# Fitting a nanobody to the PH domain of opy1

How does a binder grip a surface that is part greasy, part charged and part bare backbone? This site on the PH domain of opy1, from Schizosaccharomyces pombe, poses that problem with hydrophobic strands, basic side chains and a histidine-bearing loop. All structures and binding changes here come from computation, not experiment.

The target: RVLKSGWLIKKGHATSTKKQLWAVLRRDQLSFYKDEKEYKTKFIFPTQDISAVAYYKEKSPKTFFLYLNEKIIRLIATSNEDAEEWVHVLRSTTG

The starting nanobody: QVQLVESGGGVVQAGGSLRLSCAASGSIIAIDYMAWYRQAPGNVRRLVAAIESNDGSTNYEDSVRGRFTISRDNAENTVSLQMNSLKPEDTAIYYCNVDYIDLASQTYKESWGQGTQVTVSS

Backbone model:
Amino acid sequence: RVLKSGWLIKKGHATSTKKQLWAVLRRDQLSFYKDEKEYKTKFIFPTQDISAVAYYKEKSPKTFFLYLNEKIIRLIATSNEDAEEWVHVLRSTTG
Amino acid sequence: QVQLVESGGGVVQAGGSLRLSCAASGSIIAIDYMAWYRQAPGNVRRLVAAIESNDGSTNYEDSVRGRFTISRDNAENTVSLQMNSLKPEDTAIYYCNVDYIDLASQTYKESWGQGTQVTVSS
């Protein structure tokens, strides 16, 4: 049922605010928790609300973006490879 | 792949006004923010004003705050810079800058305009 899970940093746009979250992708939803025990959901989005998944190709290969409900969400993965896996599985789920 | 078309530059007397415009066209999924930078001779390119898509918040260089206003038309993917009370120190080449998600590559990209000259004479 879980397609991918792992740590992501959600970065605010206008500030240097960063929030480390445990992300869990299922076929129908993307959920963010405080930690890997998943006791409390911080954010939850239906996967149908994700209209684009994008790499930050030239400057930050660990970074990817979701276009979701007319907003762009910046996420930083633990490695270049992790970011590639996130983008691949998200595109397969939403596309 | 995105084309930025800048307009509105020129020569104006100190105290005058100009309005710069920049239209983004091409394969765009979403624009993250739009900005104006300027570069005076012998200097690095510096931010003048920016506007963010998510909440419309703006940021201005201190020297232009209160005199310049950045605004955006989301339907037209156009950003404008209204420049009032112009000073000779505002003389520079002004560049449009856009961060966006490109439709064709589905990657996050930055694009720059060719620049438009603003000259403020005393």

Numbering runs sequentially along each chain, not by an antibody scheme. Every replacement is in the nanobody, and each mutant is built on and compared with the reference, the best design so far.

## Ala30 to Arg, Asp32 to Leu

In CDR1, Ala30 rests against target Tyr67 and Ile72. Asp32 touches target His13 and Ile72 and forms a salt bridge with Arg74.

Q: Does predicted binding get better or worse?

A: Far worse, and no reliable pose emerges. Arginine may crowd the hydrophobic patch, but neither replacement is isolated. The starting design stays the reference.

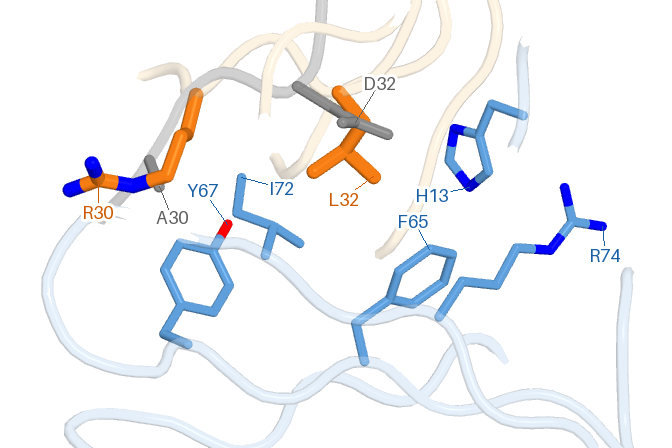
Ala30 to Arg and Asp32 to Leu near target His13, Tyr67, Ile72 and Arg74, with old side chains gray, new ones orange and the target blue. Each close-up shows one of several predicted models, with close polar atoms joined by dashes; the text goes by what most predictions agree on, which may be fewer bonds.

## Tyr33 to Arg

Tyr33, also in CDR1, leans on target His13.

Q: How does modelled binding shift, if at all?

A: Upward. Yet Arg33 makes no steady contact, and Asp32 loses its salt bridge, so the contacts don't explain the gain. This becomes the reference.

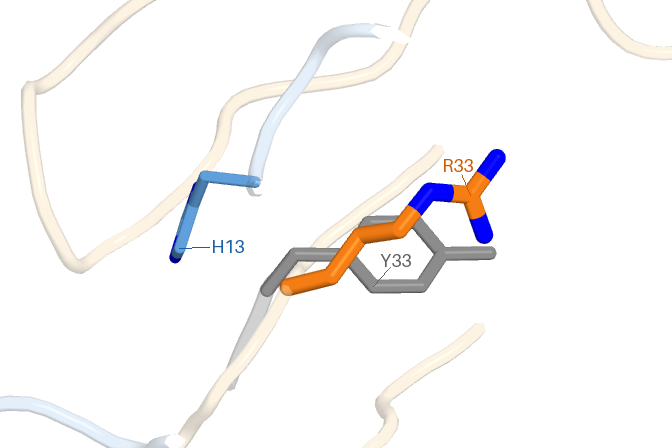
Tyr33 to Arg beside target His13.

## Ser105 to Tyr, Tyr108 to Arg

In CDR3, Ser105 grazes target Arg91. Tyr108 pairs backbones with target Tyr55 and nestles against Tyr56 and Phe65.

Q: Is binding expected to go down?

A: Yes, sharply, with no dependable pose. Losing a ring from an aromatic cluster is a plausible cause. Both are dropped.

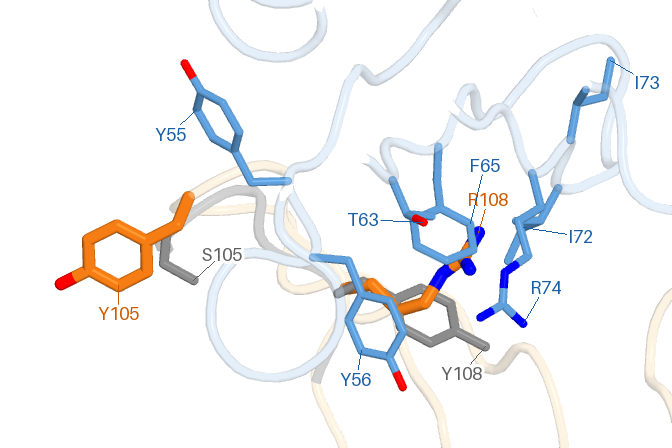
Ser105 to Tyr and Tyr108 to Arg, laid onto the earlier pose, near target Tyr55, Tyr56 and Phe65.

## Ile29 to Pro, Ser105 to Arg, Tyr108 to Phe

Ile29, in CDR1, contacts target Ala52 and Tyr67. Ser105 and Tyr108 sit as before.

Q: What would you expect this to do to binding?

A: Probably weaken it. Pro29 trades packing for a backbone hydrogen bond to target Tyr67, and Arg105 finds no steady partner. Phe108 keeps the aromatic contacts but not the backbone pairing. Those losses may outweigh gains elsewhere, and the reference stands.

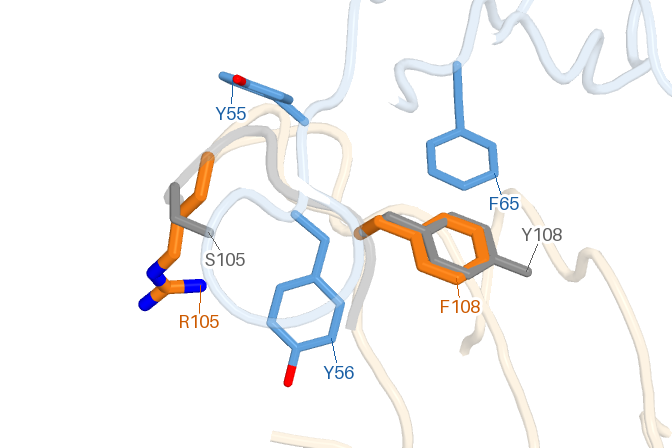
Tyr108 to Phe and Ser105 to Arg, with target Tyr55, Tyr56 and Phe65.

## Ser53 to Phe, Tyr108 to Arg

Ser53, in CDR2, brushes target His13, while Tyr108 occupies the aromatic cluster.

Q: Is this predicted to be a weaker binder?

A: Yes, much weaker, with no trustworthy pose, so it is discarded. Both Arg108 mutants fare badly, which casts suspicion on arginine, though it never appears alone.

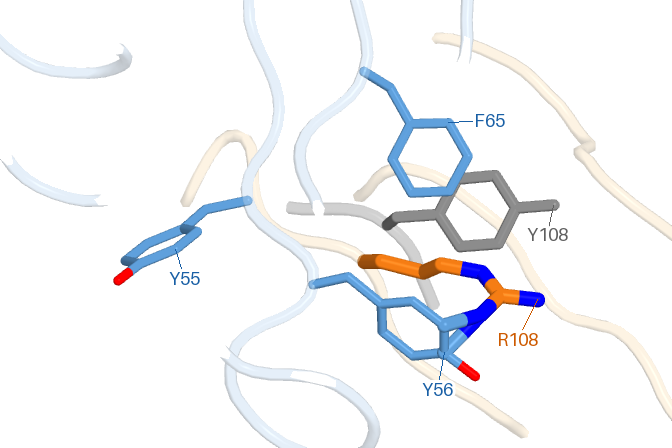
Tyr108 to Arg beside target Tyr55, Tyr56 and Phe65.

## Asp55 to Glu, Glu110 to Asp

Asp55, in CDR2, hardly reaches target His13. Glu110, in CDR3, forms a salt bridge with target Lys59.

Q: The models favor this mutant over the reference: agree or disagree?

A: Disagree; it's about equal. Glu55 has no steady contact and the shorter Asp110 only grazes the lysine, suggesting the bridge contributes little. Neither is kept.

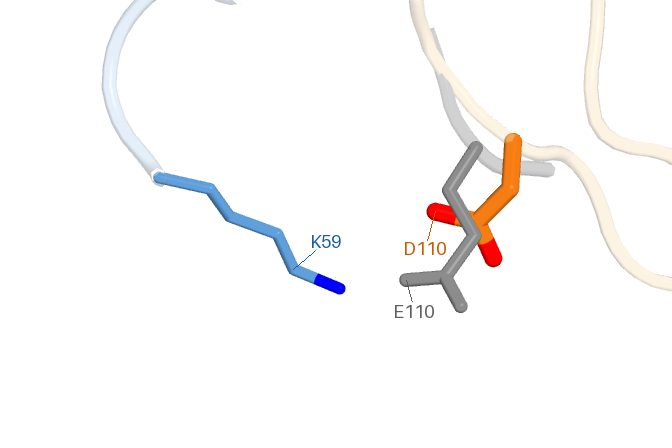
Glu110 to Asp beside target Lys59.

## Asp32 to Ala, Glu52 to Asp, Asp99 to Glu

In the reference, Asp32 touches target Ile72 and CDR2's Glu52 touches target His13. Asp99, in CDR3, has no steady partner.

Q: Better or worse in the prediction?

A: Better. Ala32 fits against target His13 and Ile72, and the longer Glu99 forms a salt bridge with target Arg74. Asp52 and Arg33 hydrogen-bond to the target backbone at His13, as Asn59 does at Ala14. This network probably helps, though the credit can't be divided. All three enter the reference.

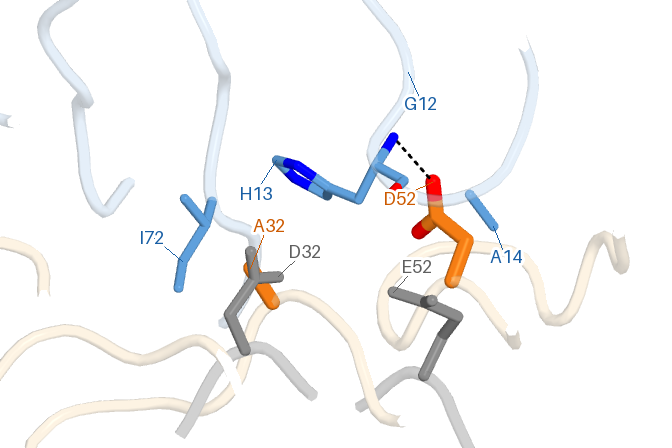
Asp32 to Ala and Glu52 to Asp near target His13, Ala14 and Ile72.

## Asp52 to Met

Asp52 lies against target His13 and bonds to its backbone.

Q: Which way does computed binding move?

A: Downward. Met52 scarcely meets the histidine, Arg33 loses its hydrogen bond and Ala32 its packing. The aspartate apparently organizes its neighbors, and it stays.

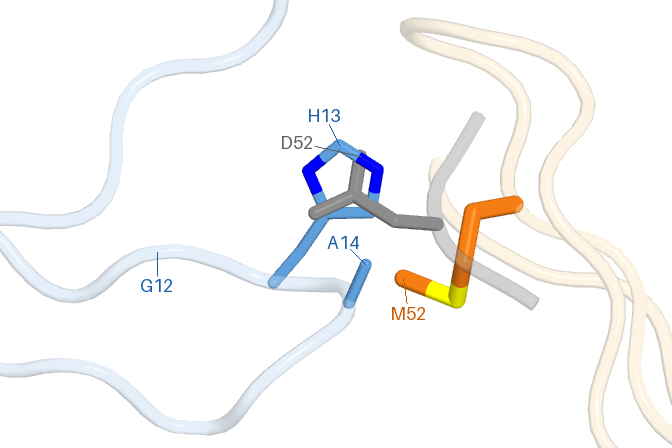
Asp52 to Met beside target Gly12, His13 and Ala14.

## Ala32 to Gly, Ile101 to Thr, Thr107 to Leu

Ala32 contacts target His13 and Ile72. In CDR3, Ile101 covers target Ala54 and Ile72, while Thr107 skims Ala54 and Tyr55.

Q: Does predicted binding fall?

A: Yes. Gly32 and Thr101 make only faint contact, and Leu107 adds none. Polar threonine may suit the greasy patch poorly. The reference holds.

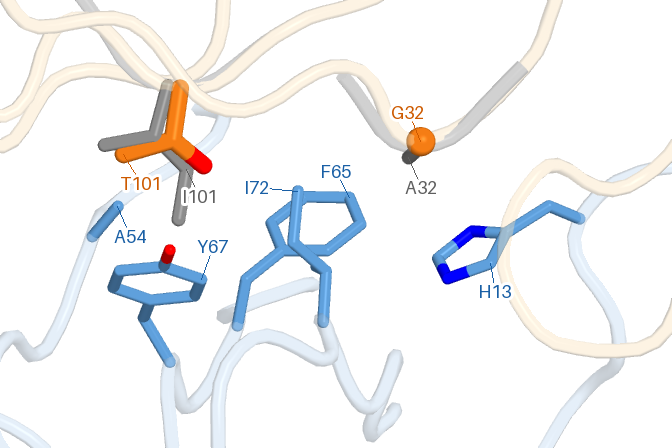
Ile101 to Thr and Ala32 to Gly near target His13, Ala54 and Ile72.

## Asn59 to Asp, Tyr108 to Phe

Asn59, in CDR2, bonds to the backbone of target Ala14. Tyr108 by now also hydrogen-bonds to target Arg74.

Q: What should this do to binding strength?

A: Probably nothing. Both hydrogen bonds go, but Phe108 retains its packing and backbone pairing, so the ring seems to matter more than the hydroxyl. Neither is adopted.

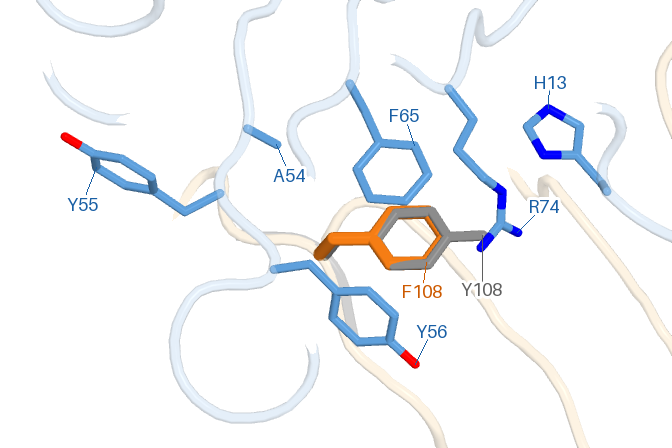
Tyr108 to Phe among target Tyr55, Tyr56, Phe65 and Arg74.

## Ser57 to Met

Ser57, in CDR2, lightly touches target Ala14 and Thr15.

Q: Is the modelled binding any weaker?

A: No, just equivalent. Met57 settles against target Thr15, perhaps too peripheral a contact to matter. Serine stays.

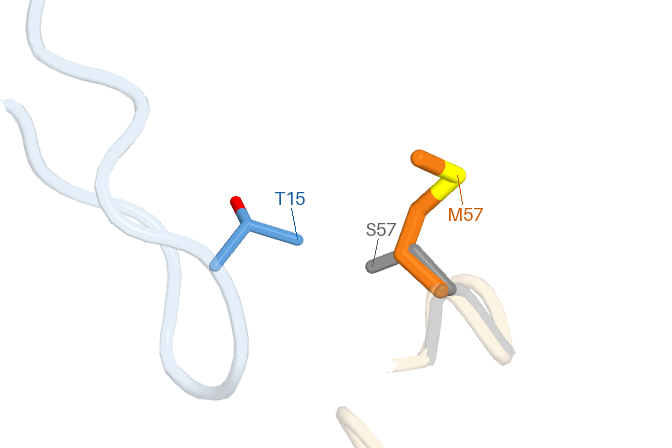
Ser57 to Met beside target Thr15.

## Ala32 to Gly

Ala32 sets its methyl group against target His13 and Ile72.

Q: This mutant is predicted to beat the reference: true or false?

A: False; it's about equal, and alanine stays. Gly32 loses most of that contact at no clear cost, which points to Thr101 or Leu107 as the trouble in the earlier triple mutant.

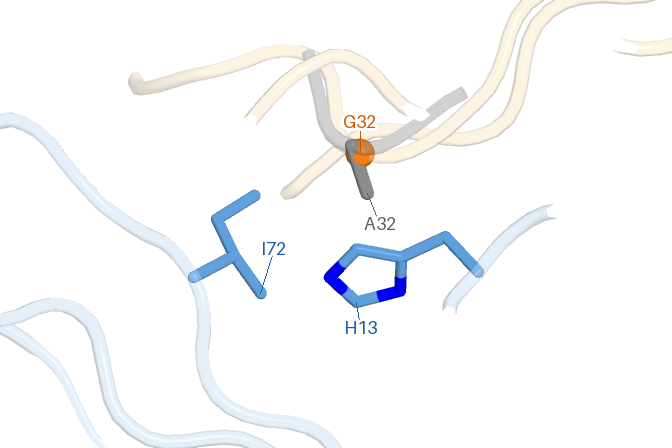
Ala32 to Gly near target His13 and Ile72.

## Ala32 to Met

The same small alanine meets target His13 and Ile72.

Q: With a longer side chain here, does predicted binding improve or decline?

A: Most likely neither. Met32 also reaches target Phe65, while Tyr108 loses its bond to target Arg74. The position seems tolerant of size, and the reference is unchanged.

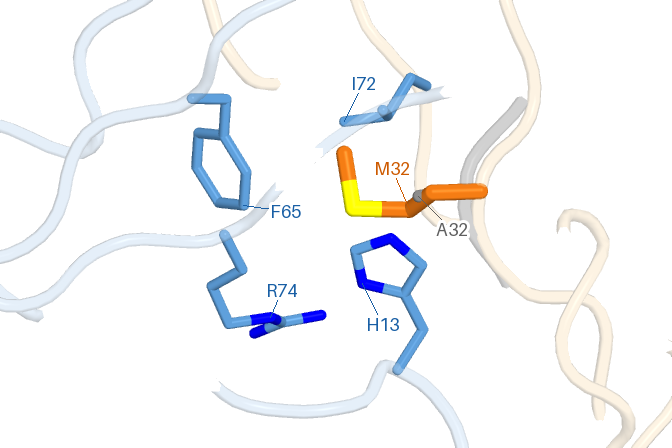
Ala32 to Met near target His13, Phe65, Ile72 and Arg74.

## Ala50 to Leu

Ala50, in CDR2, sits against target Ala14.

Q: How does predicted binding shift?

A: Downward. Leu50 touches the same residue, so the contacts offer no explanation, though its bulk may crowd the loop. Alanine is retained.

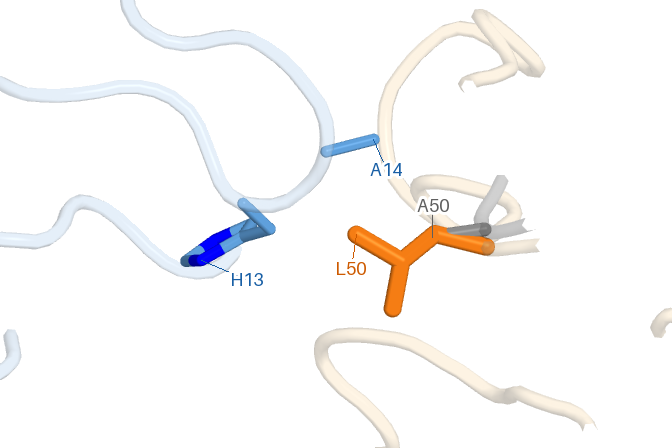
Ala50 to Leu beside target His13 and Ala14.

## Asp52 to Asn, Glu110 to Val

Asp52 holds the backbone of target His13, and Glu110 pairs with target Lys59.

Q: Does computed binding drop?

A: Yes. Asn52 still hydrogen-bonds to the histidine, but no longer to its backbone, and Arg33's bond and Ala32's packing vanish. Val110 gives up the salt bridge. Either lost charge could be responsible, and neither replacement is kept.

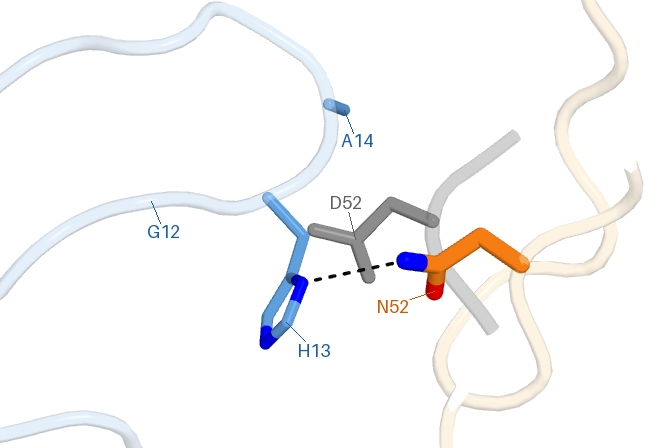
Asp52 to Asn beside target Gly12, His13 and Ala14.

## Ala32 to Asp, Asn54 to Asp, Glu110 to Pro

Ala32 and Glu110 sit as before. Asn54, in CDR2, touches target Lys71 and bonds to the backbone of Ile72.

Q: What effect on binding would you expect?

A: Probably a large loss. Asp32 gains a salt bridge with target Arg74, but Asp54 loses its hydrogen bond and Pro110 has no steady partner. Arg33 and Asp52 release the backbone of target His13. One bridge apparently can't repay all that, and the reference stands.

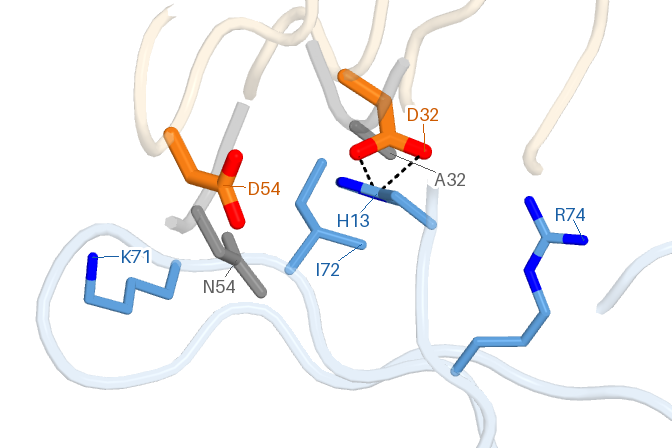
Ala32 to Asp and Asn54 to Asp near target His13, Lys71, Ile72 and Arg74.

## Asp52 to Lys

Asp52 shares the backbone of target His13 with Arg33.

Q: Does reversing its charge give a weaker predicted binder?

A: Yes. Lys52 bonds to that backbone itself, yet Arg33's bond and Ala32's packing disappear, as with methionine and asparagine. A short acid may be what positions Arg33, so aspartate remains.

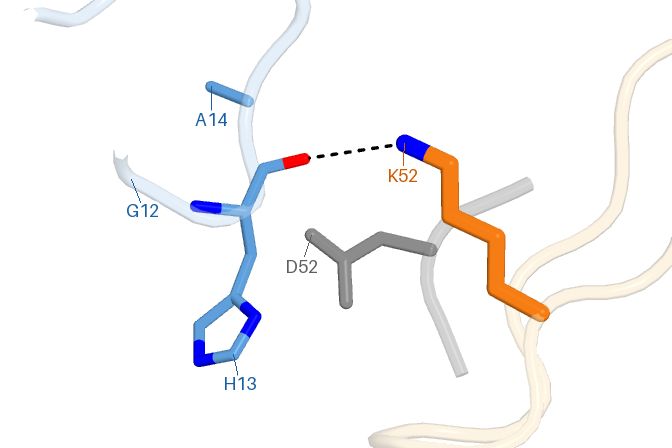
Asp52 to Lys beside target Gly12, His13 and Ala14.

## Ile101 to Val, Thr107 to Asn

Ile101 covers target Ala54 and Ile72, and Thr107 skims target Ala54 and Tyr55.

Q: This mutant outdoes the reference in the models: agree or disagree?

A: Agree. Val101 keeps both contacts and Asn107 stays marginal. Leu103 now meets target Tyr67, which Ile29 leaves, and Gln106 engages target Ala52 and the Val53 backbone. CDR3 may seat more snugly, though neither replacement is isolated. Both are kept.

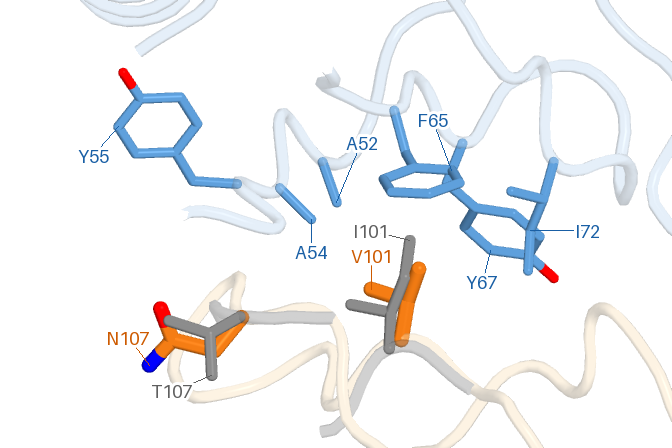
Ile101 to Val and Thr107 to Asn near target Ala52, Ala54, Tyr67 and Ile72.

## What this target wants

That mutant is the overall best, predicted to bind far better than the start, with a confidently modelled interface. It carries Ala32, Arg33, Asp52, Glu99, Val101 and Asn107.

Its sequence: QVQLVESGGGVVQAGGSLRLSCAASGSIIAIARMAWYRQAPGNVRRLVAAIDSNDGSTNYEDSVRGRFTISRDNAENTVSLQMNSLKPEDTAIYYCNVEYVDLASQNYKESWGQGTQVTVSS

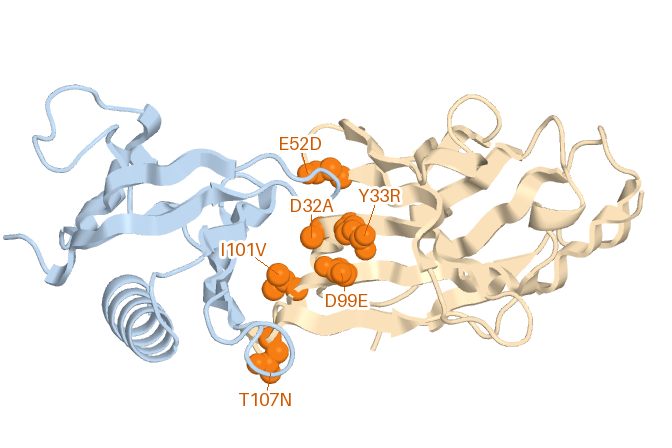
The final complex, with the target pale blue, the nanobody pale orange and changed side chains as orange spheres.

At the target's His13 loop, the predictions favor nanobody Arg33 and Asp52 bonding to backbone, with a small Ala50 nearby. Over target Ala54, Tyr67 and Ile72, they favor nonpolar side chains: Ala30, Val101 and Leu103. Position 108 appears to need an aromatic ring against target Tyr56 and Phe65. The best design also pairs Glu99 with target Arg74 and bonds Asn54 and Gln106 to target backbone.

Nanobody positions 32 and 57 have some latitude. The predictions argue against bulk at 50, against methionine or lysine at 52 and, less certainly, against asparagine at 52, threonine at 101 and arginine at 30 or 108.